The target is the phage regulatory protein Rha from Eubacteriales, and the sequence used here may be a single domain of it.

Target sequence: MNELTVINHNGQLLIDSREVARITDKDHSNLMRDIRGYIDILDTPDSNLKAANFFIESTYMDRQNQERRCYLLTRKGCDMVANKMTGEKGGEMI

The binding site lies mostly on β-strands, with small contributions from a loop and a helix. The binder is a nanobody (VHH), numbered sequentially along its chain rather than by an antibody scheme.

Starting nanobody: DVQLQASGGGSVQAGGSLRLSCVASQNVSDMISTGWYRQVPGSQRERVALIQFGKIYYAGSVEGRFTISRDNAKNSIYLQMNNLKPEDSAVYYCRALLDRFYWGQGTQVTVSS

This is the structural model for those sequences.
Amino acid sequence: MNELTVINHNGQLLIDSREVARITDKDHSNLMRDIRGYIDILDTPDSNLKAANFFIESTYMDRQNQERRCYLLTRKGCDMVANKMTGEKGGEMI
Amino acid sequence: DVQLQASGGGSVQAGGSLRLSCVASQNVSDMISTGWYRQVPGSQRERVALIQFGKIYYAGSVEGRFTISRDNAKNSIYLQMNNLKPEDSAVYYCRALLDRFYWGQGTQVTVSS
Repeated sequence: MNELTVINHNGQLLIDSREVARITDKDHSNLMRDIRGYIDILDTPDSNLKAANFFIESTYMDRQNQERRCYLLTRKGCDMVANKMTGEKGGEMI
Repeated sequence: DVQLQASGGGSVQAGGSLRLSCVASQNVSDMISTGWYRQVPGSQRERVALIQFGKIYYAGSVEGRFTISRDNAKNSIYLQMNNLKPEDSAVYYCRALLDRFYWGQGTQVTVSS
């Protein structure tokens, strides 16, 4: 089961962090922690990059109808996650 | 940045209706999600209703009584509240997601027995 669910929002392709965790066989909470770290790096004063170009903080509804946090990853966000996972499972990702 | 202006709160007897409105400063059609949340003093905000990726979600306590909708032409998000109960009394906030979350000002809803 390696099909990737991609969200098309007004022409922008987004992938839910839960889907990224599933594909990379990674715990979603661990991926969330990693992404928060990447956001901290991206939001430095000397960067022309903005974290929102990579990761959009969002939510989802769990099976108990509770709102939980997630990220929506852009193409750049997916590339960053894949590159940071080089030597682990980054080569198996989109 | 997105500015959100919520209105339509007030006092009503139990069983009554109110319609909340939230006007956005940017196109609501571009927003990933739009929703209504409420808070009573001393508690955390709770989700009441949410539109996200074209799907609508309600808290169980309001399902069947409340209806969320959007009017893209007016850049507005609405919450129609029917059959109001005293436990619906709270400050209601609209929220929108574009590049990050934005919150409107609260509007008070008070439902008397």

On the target, the strands supply Ile7, His9, Ile56 through Met61, Asn65, Glu67 and Leu72, the loop supplies Asn10, and the helix supplies Ala52. Every structure and binding effect described here is computed, and none is measured. Each round makes replacements in the parent sequence, meaning the best nanobody up to that point, and is judged against it.

## Round 1: F101R

Phe101, in the nanobody's CDR3, lies against the target's Ser58 and Thr59. The F101R mutant is predicted to bind far less avidly than the parent sequence. It has no reliable modelled pose, so the arginine's contacts are unknown. A flat ring can cover small side chains on a strand, and a flexible, charged chain is probably a poor substitute.

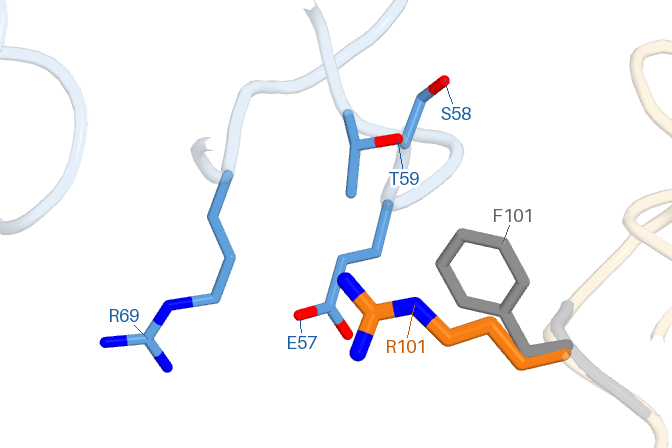
F101R laid onto the parent's pose near the target's Glu57, Ser58, Thr59 and Arg69, with the old side chain in gray, the new one in orange and target residues in blue. The close-ups each come from a single predicted structure, whose polar contacts are dashed; the discussion ignores those that don't recur across predictions.

## Round 2: L97W

Leu97, also in CDR3, packs against the target's Ile56 and Ser58. The L97W variant is expected to be a much weaker binder than the parent sequence. No dependable pose emerges for it. The likely reason is that an indole needs more room than there is between this loop and the target strand.

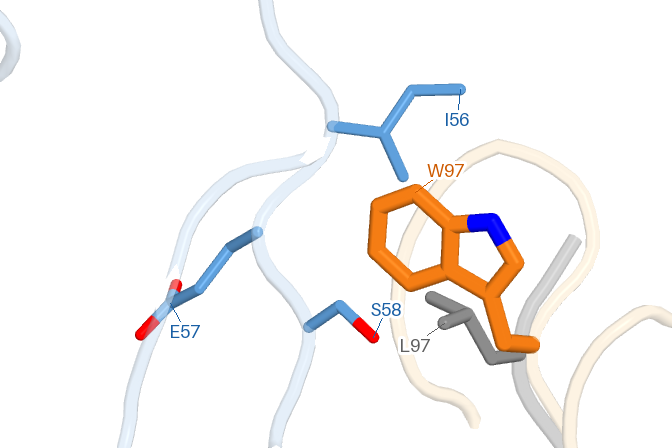
L97W laid onto the parent's pose beside the target's Ile56, Glu57 and Ser58.

## Round 3: S29Q

Ser29 in CDR1 makes a backbone hydrogen bond with the target's Asn10. When introduced into the nanobody, S29Q has essentially no effect on predicted binding, and it is not kept. Gln29 only grazes the target's His9 and Asn10, and the hydrogen bond is no longer seen. This suggests that the position is peripheral and the bond contributes little.

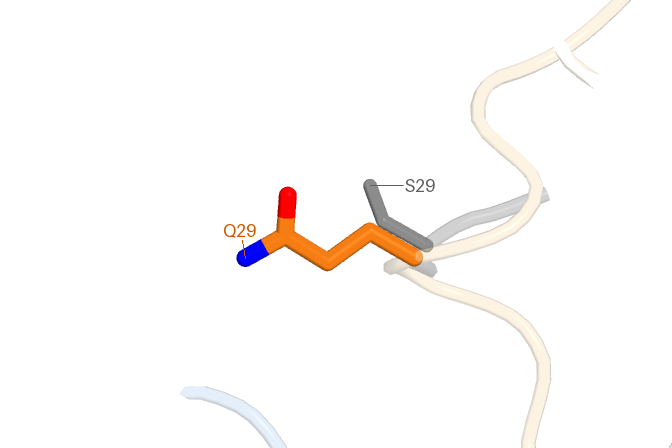
S29Q, with no target residue close enough to be drawn.

## Round 4: D30N

Asp30 in CDR1 hydrogen bonds to the target's Asn10 and makes a backbone hydrogen bond with its His9. The D30N mutant should, by prediction, bind more avidly than the parent sequence, and it becomes the new parent. Asn30 makes the same bonds, so the contacts do not explain the gain. One possibility is that a neutral amide costs less to strip of water than a carboxylate, which has no salt bridge here to repay that cost.

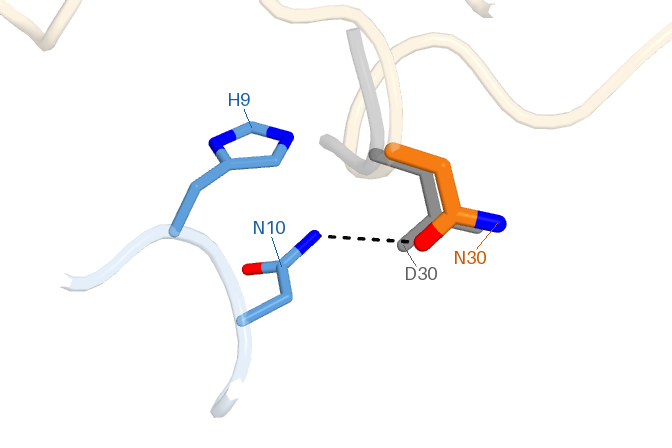
D30N beside the target's His9 and Asn10.

## Round 5: L50F

Leu50 in CDR2 makes only light contact with the target's Met61 and Glu67. The L50F variant is computed to be a far weaker binder than the parent sequence, and its placement on the target is uncertain. Light contact need not mean spare room: a rigid ring may crowd the nearby nanobody residues that hold Met61 and Glu67.

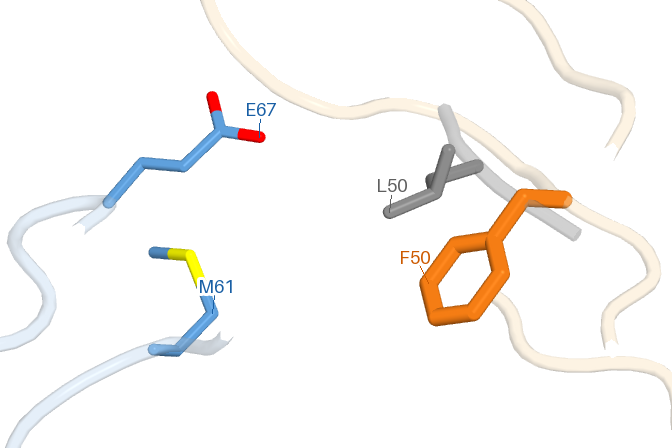
L50F near the target's Met61 and Glu67.

## Round 6: D99S

Asp99 in CDR3 brushes the target's Ala52 and Ile56. Introducing D99S impairs predicted binding, and the parent sequence stays. Ser99 brushes only Ile56, and elsewhere the nanobody's Phe53 loses its packing against the target's His9. The aspartate may help set the loop's shape or contribute through its charge, since its direct contacts seem too slight to explain the loss.

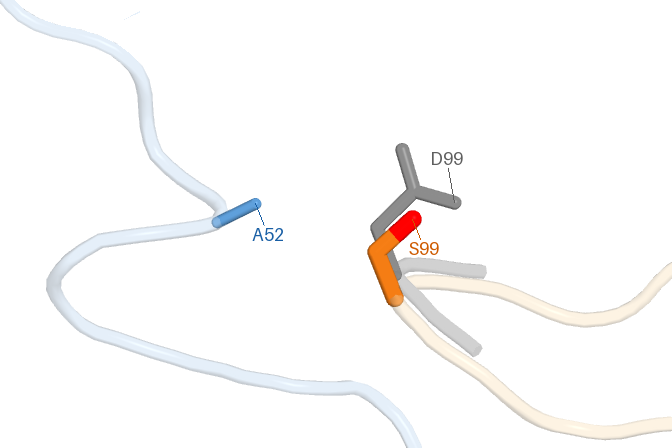
D99S near the target's Ala52.

## Round 7: S29A + L97N

In the current parent, Ser29 only skims the target's Asn10, while Leu97 packs against its Ile56 and Ser58. The S29A + L97N mutant is expected to bind more avidly than the parent sequence, and both replacements are carried forward.

Ala29 still skims Asn10. Asn97 trades the leucine's packing for a hydrogen bond to the backbone of the target's Glu57. A short amide is well suited to pairing with exposed strand backbone, which makes this a plausible source of the gain. Neither replacement is tested alone, however, so the credit belongs to the pair.

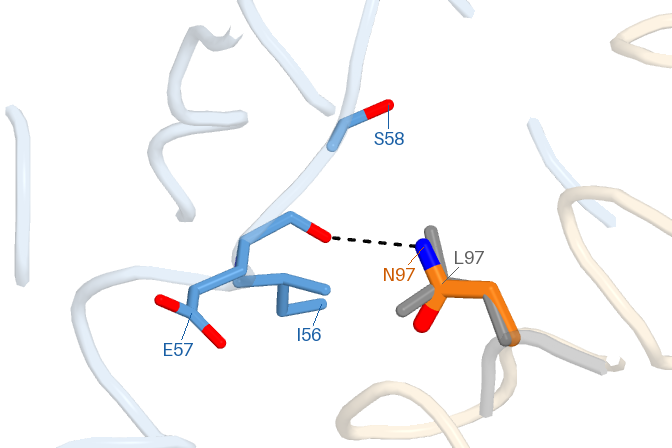
L97N beside the target's Ile56, Glu57 and Ser58.

## Round 8: L98F + D99T

In CDR3, Leu98 is in slight contact with the target's Ile56, and Asp99 with its Ala52 and Ile56. The L98F + D99T variant is a weaker predicted binder than the parent sequence and is dropped.

Phe98 remains marginal, while Thr99 packs against Ala52 and forms a backbone-to-backbone hydrogen bond with the target's Glu57. The nanobody's Gln52 gains a hydrogen bond to Thr59 and its Phe101 reaches Arg69, but its Tyr58 loses a backbone hydrogen bond to Asn65. The new contacts evidently do not offset what is lost. Removing the aspartate may be the cost, as in round 6, though the two replacements cannot be separated.

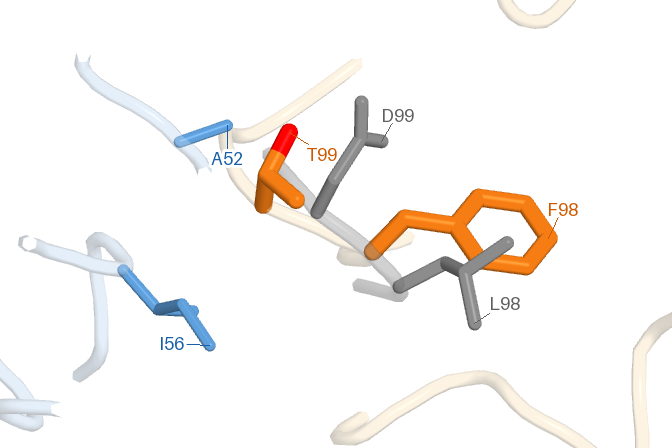
L98F + D99T near the target's Ala52 and Ile56.

## Round 9: D99M

This round changes Asp99 alone, at its loose contact with the target's Ala52 and Ile56. In the model, D99M impairs binding, so the parent sequence is retained. Met99 packs against Ala52, and the nanobody's Gln52 again adds a hydrogen bond to the target's Thr59. Every variant lacking Asp99 fares worse, whether the substitute is polar or hydrophobic, which points to a role for the carboxylate that direct contacts do not reveal.

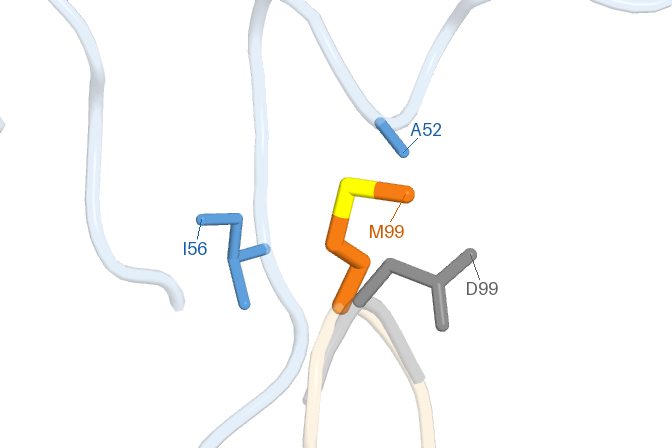
D99M near the target's Ala52 and Ile56.

## Round 10: R100G

Arg100 in CDR3 has no persistent contact with the target. The R100G mutant is predicted to bind more avidly than the parent sequence and takes its place. Gly100 comes just within reach of the target's Ile56 and Glu57. So slight a contact is unlikely to account for the gain. Glycine's backbone freedom, or the removal of a bulky charged chain, may let the loop settle against the strand.

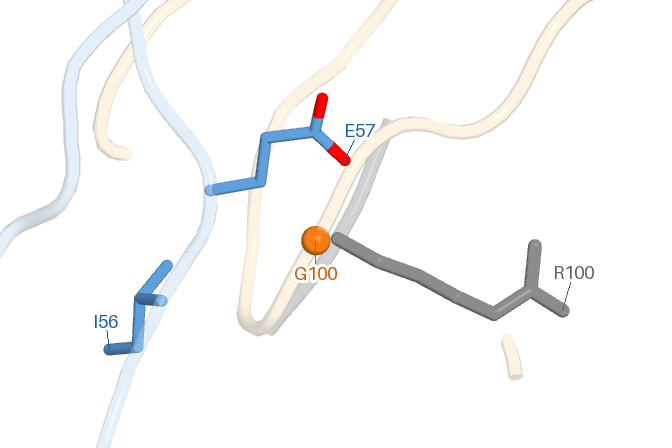
R100G beside the target's Ile56 and Glu57.

## Round 11: N97R

The nanobody's Asn97 hydrogen bonds to the backbone of the target's Glu57. The N97R variant is modelled as a much weaker binder than the parent sequence, with no trustworthy pose. A nearby glutamate might seem to invite arginine, but the existing bond is to its backbone rather than its carboxylate. As with tryptophan, the side chain is probably too large for this position.

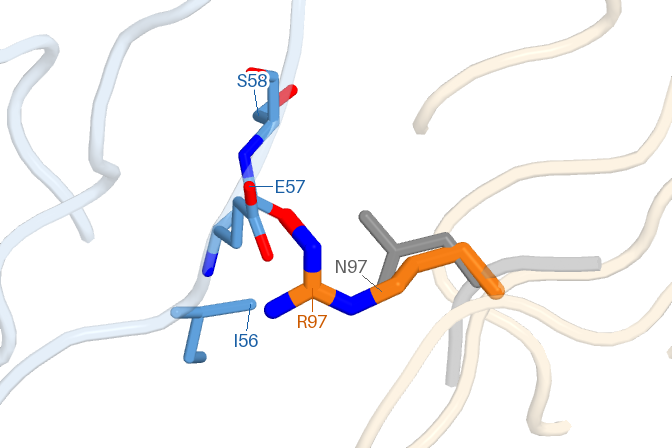
N97R beside the target's Ile56, Glu57 and Ser58.

## Round 12: G54E

Gly54 in CDR2 makes no lasting contact with the target. When introduced, G54E leaves predicted binding about the same, and it is not carried forward. Glu54 finds no steady partner either, so it probably points into solvent, where a charge is easily accommodated.

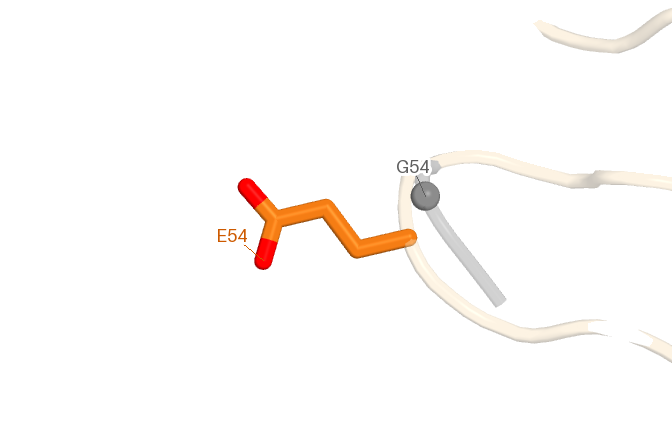
G54E, with no target residue near enough to be drawn.

## Round 13: L50H + N97H

The nanobody's Leu50 lightly touches the target's Thr59, Met61 and Glu67, and its Asn97 bonds to the Glu57 backbone. The L50H + N97H mutant is expected to bind far less avidly than the parent sequence. No reliable pose is found. Both positions have already responded badly to an aromatic ring, so either histidine, or both, could be responsible.

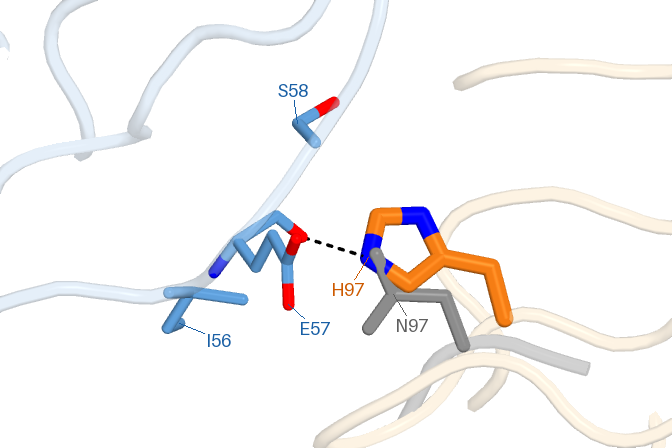
N97H beside the target's Ile56, Glu57 and Ser58.

## Round 14: I32V + F53N

Ile32 in CDR1 packs against the target's His9, Ile56 and Leu72, and Phe53 in CDR2 against its Ile7, His9 and Leu72. The I32V + F53N variant is predicted to be a far weaker binder than the parent sequence.

Val32 no longer reaches Ile56, and Asn53 retains only Ile7. The nanobody's Gln52 gains a hydrogen bond to the target's Thr59. Together the smaller side chains probably leave a largely hydrophobic patch poorly covered, though the share due to each is unknown.

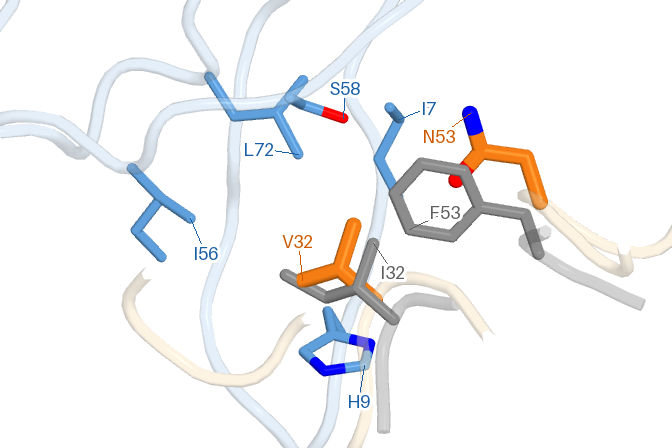
I32V + F53N among the target's Ile7, His9, Ile56, Ser58 and Leu72.

## Round 15: L50Y

Leu50 of the nanobody sits at the fringe of the target's Thr59, Met61 and Glu67. Introducing L50Y severely impairs computed binding.

Tyr50 has no steady target contact, and its neighbours rearrange. The nanobody's Arg47 gives up its hydrogen bonds to the target's Asn65 and forms a salt bridge with Glu67, while its Gln52 switches from the Thr59 backbone to Ser58. This fits the idea that a ring at position 50 disrupts the surrounding polar network.

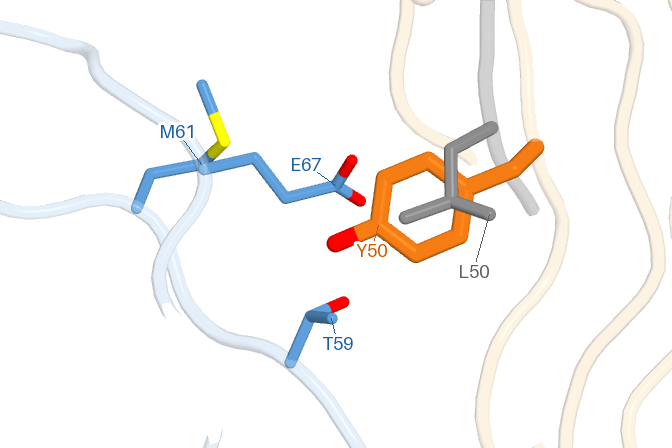
L50Y near the target's Thr59, Met61 and Glu67.

## Round 16: I32Y

The nanobody's Ile32 rests against the target's His9, Ile56 and Leu72. The I32Y mutant should bind far less avidly than the parent sequence, according to the model.

Tyr32 keeps those partners, adds packing with the target's Leu14 and hydrogen bonds to its Gln12. The nanobody's Ala29 and Gln52 also gain hydrogen bonds, to Asn10 and Thr59 respectively. The contacts do not explain the loss, although the larger ring may fit only with strain.

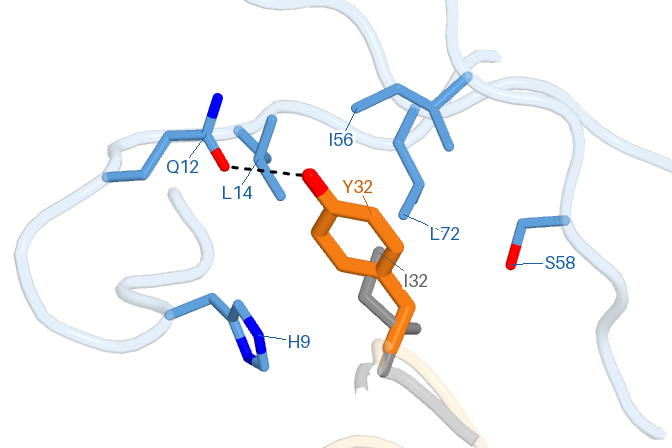
I32Y among the target's His9, Gln12, Leu14, Ile56, Ser58 and Leu72.

## What the predictions favor

The best design overall comes from round 10 and carries S29A + D30N + L97N + R100G. It is predicted to bind far better than the starting nanobody, and its interface is modelled with confidence.

Final nanobody: DVQLQASGGGSVQAGGSLRLSCVASQNVANMISTGWYRQVPGSQRERVALIQFGKIYYAGSVEGRFTISRDNAKNSIYLQMNNLKPEDSAVYYCRANLDGFYWGQGTQVTVSS

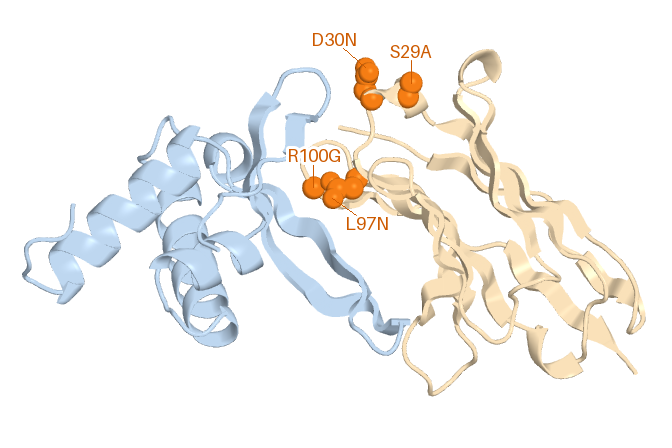
The final complex, with the target in pale blue, the nanobody in pale orange and side chains that differ from the start as orange spheres.

The predictions favor close-fitting hydrophobic cover over the target's Ile7, His9, Ile56 and Leu72, supplied by the nanobody's Ile32 and Phe53. Beside this patch, a neutral amide at position 30 suits the target's His9 and Asn10. Along the strand from Glu57 to Thr59, they favor a compact residue at 97, with Asn bonding to the backbone, and the ring of Phe101. The nanobody's Gln52 also bonds to this strand's backbone. Within CDR3, Asp is preferred at 99 and Gly at 100.

At the other end of the site, the nanobody's Tyr37 and Arg95 hold the target's Glu67, its Arg47 and Tyr58 bond to Asn65, and its Arg47 and Tyr57 pack against Met61. These residues are never replaced, so their importance is inferred from the structures alone. Nanobody positions 29 and 54 appear tolerant.

The changes to avoid are rings at nanobody position 50, large side chains at 97, tyrosine at 32, arginine at 101, shrinking 32 and 53 together, and removing Asp99. Added contacts are a poor guide on this target, since several variants gain them and still lose predicted affinity.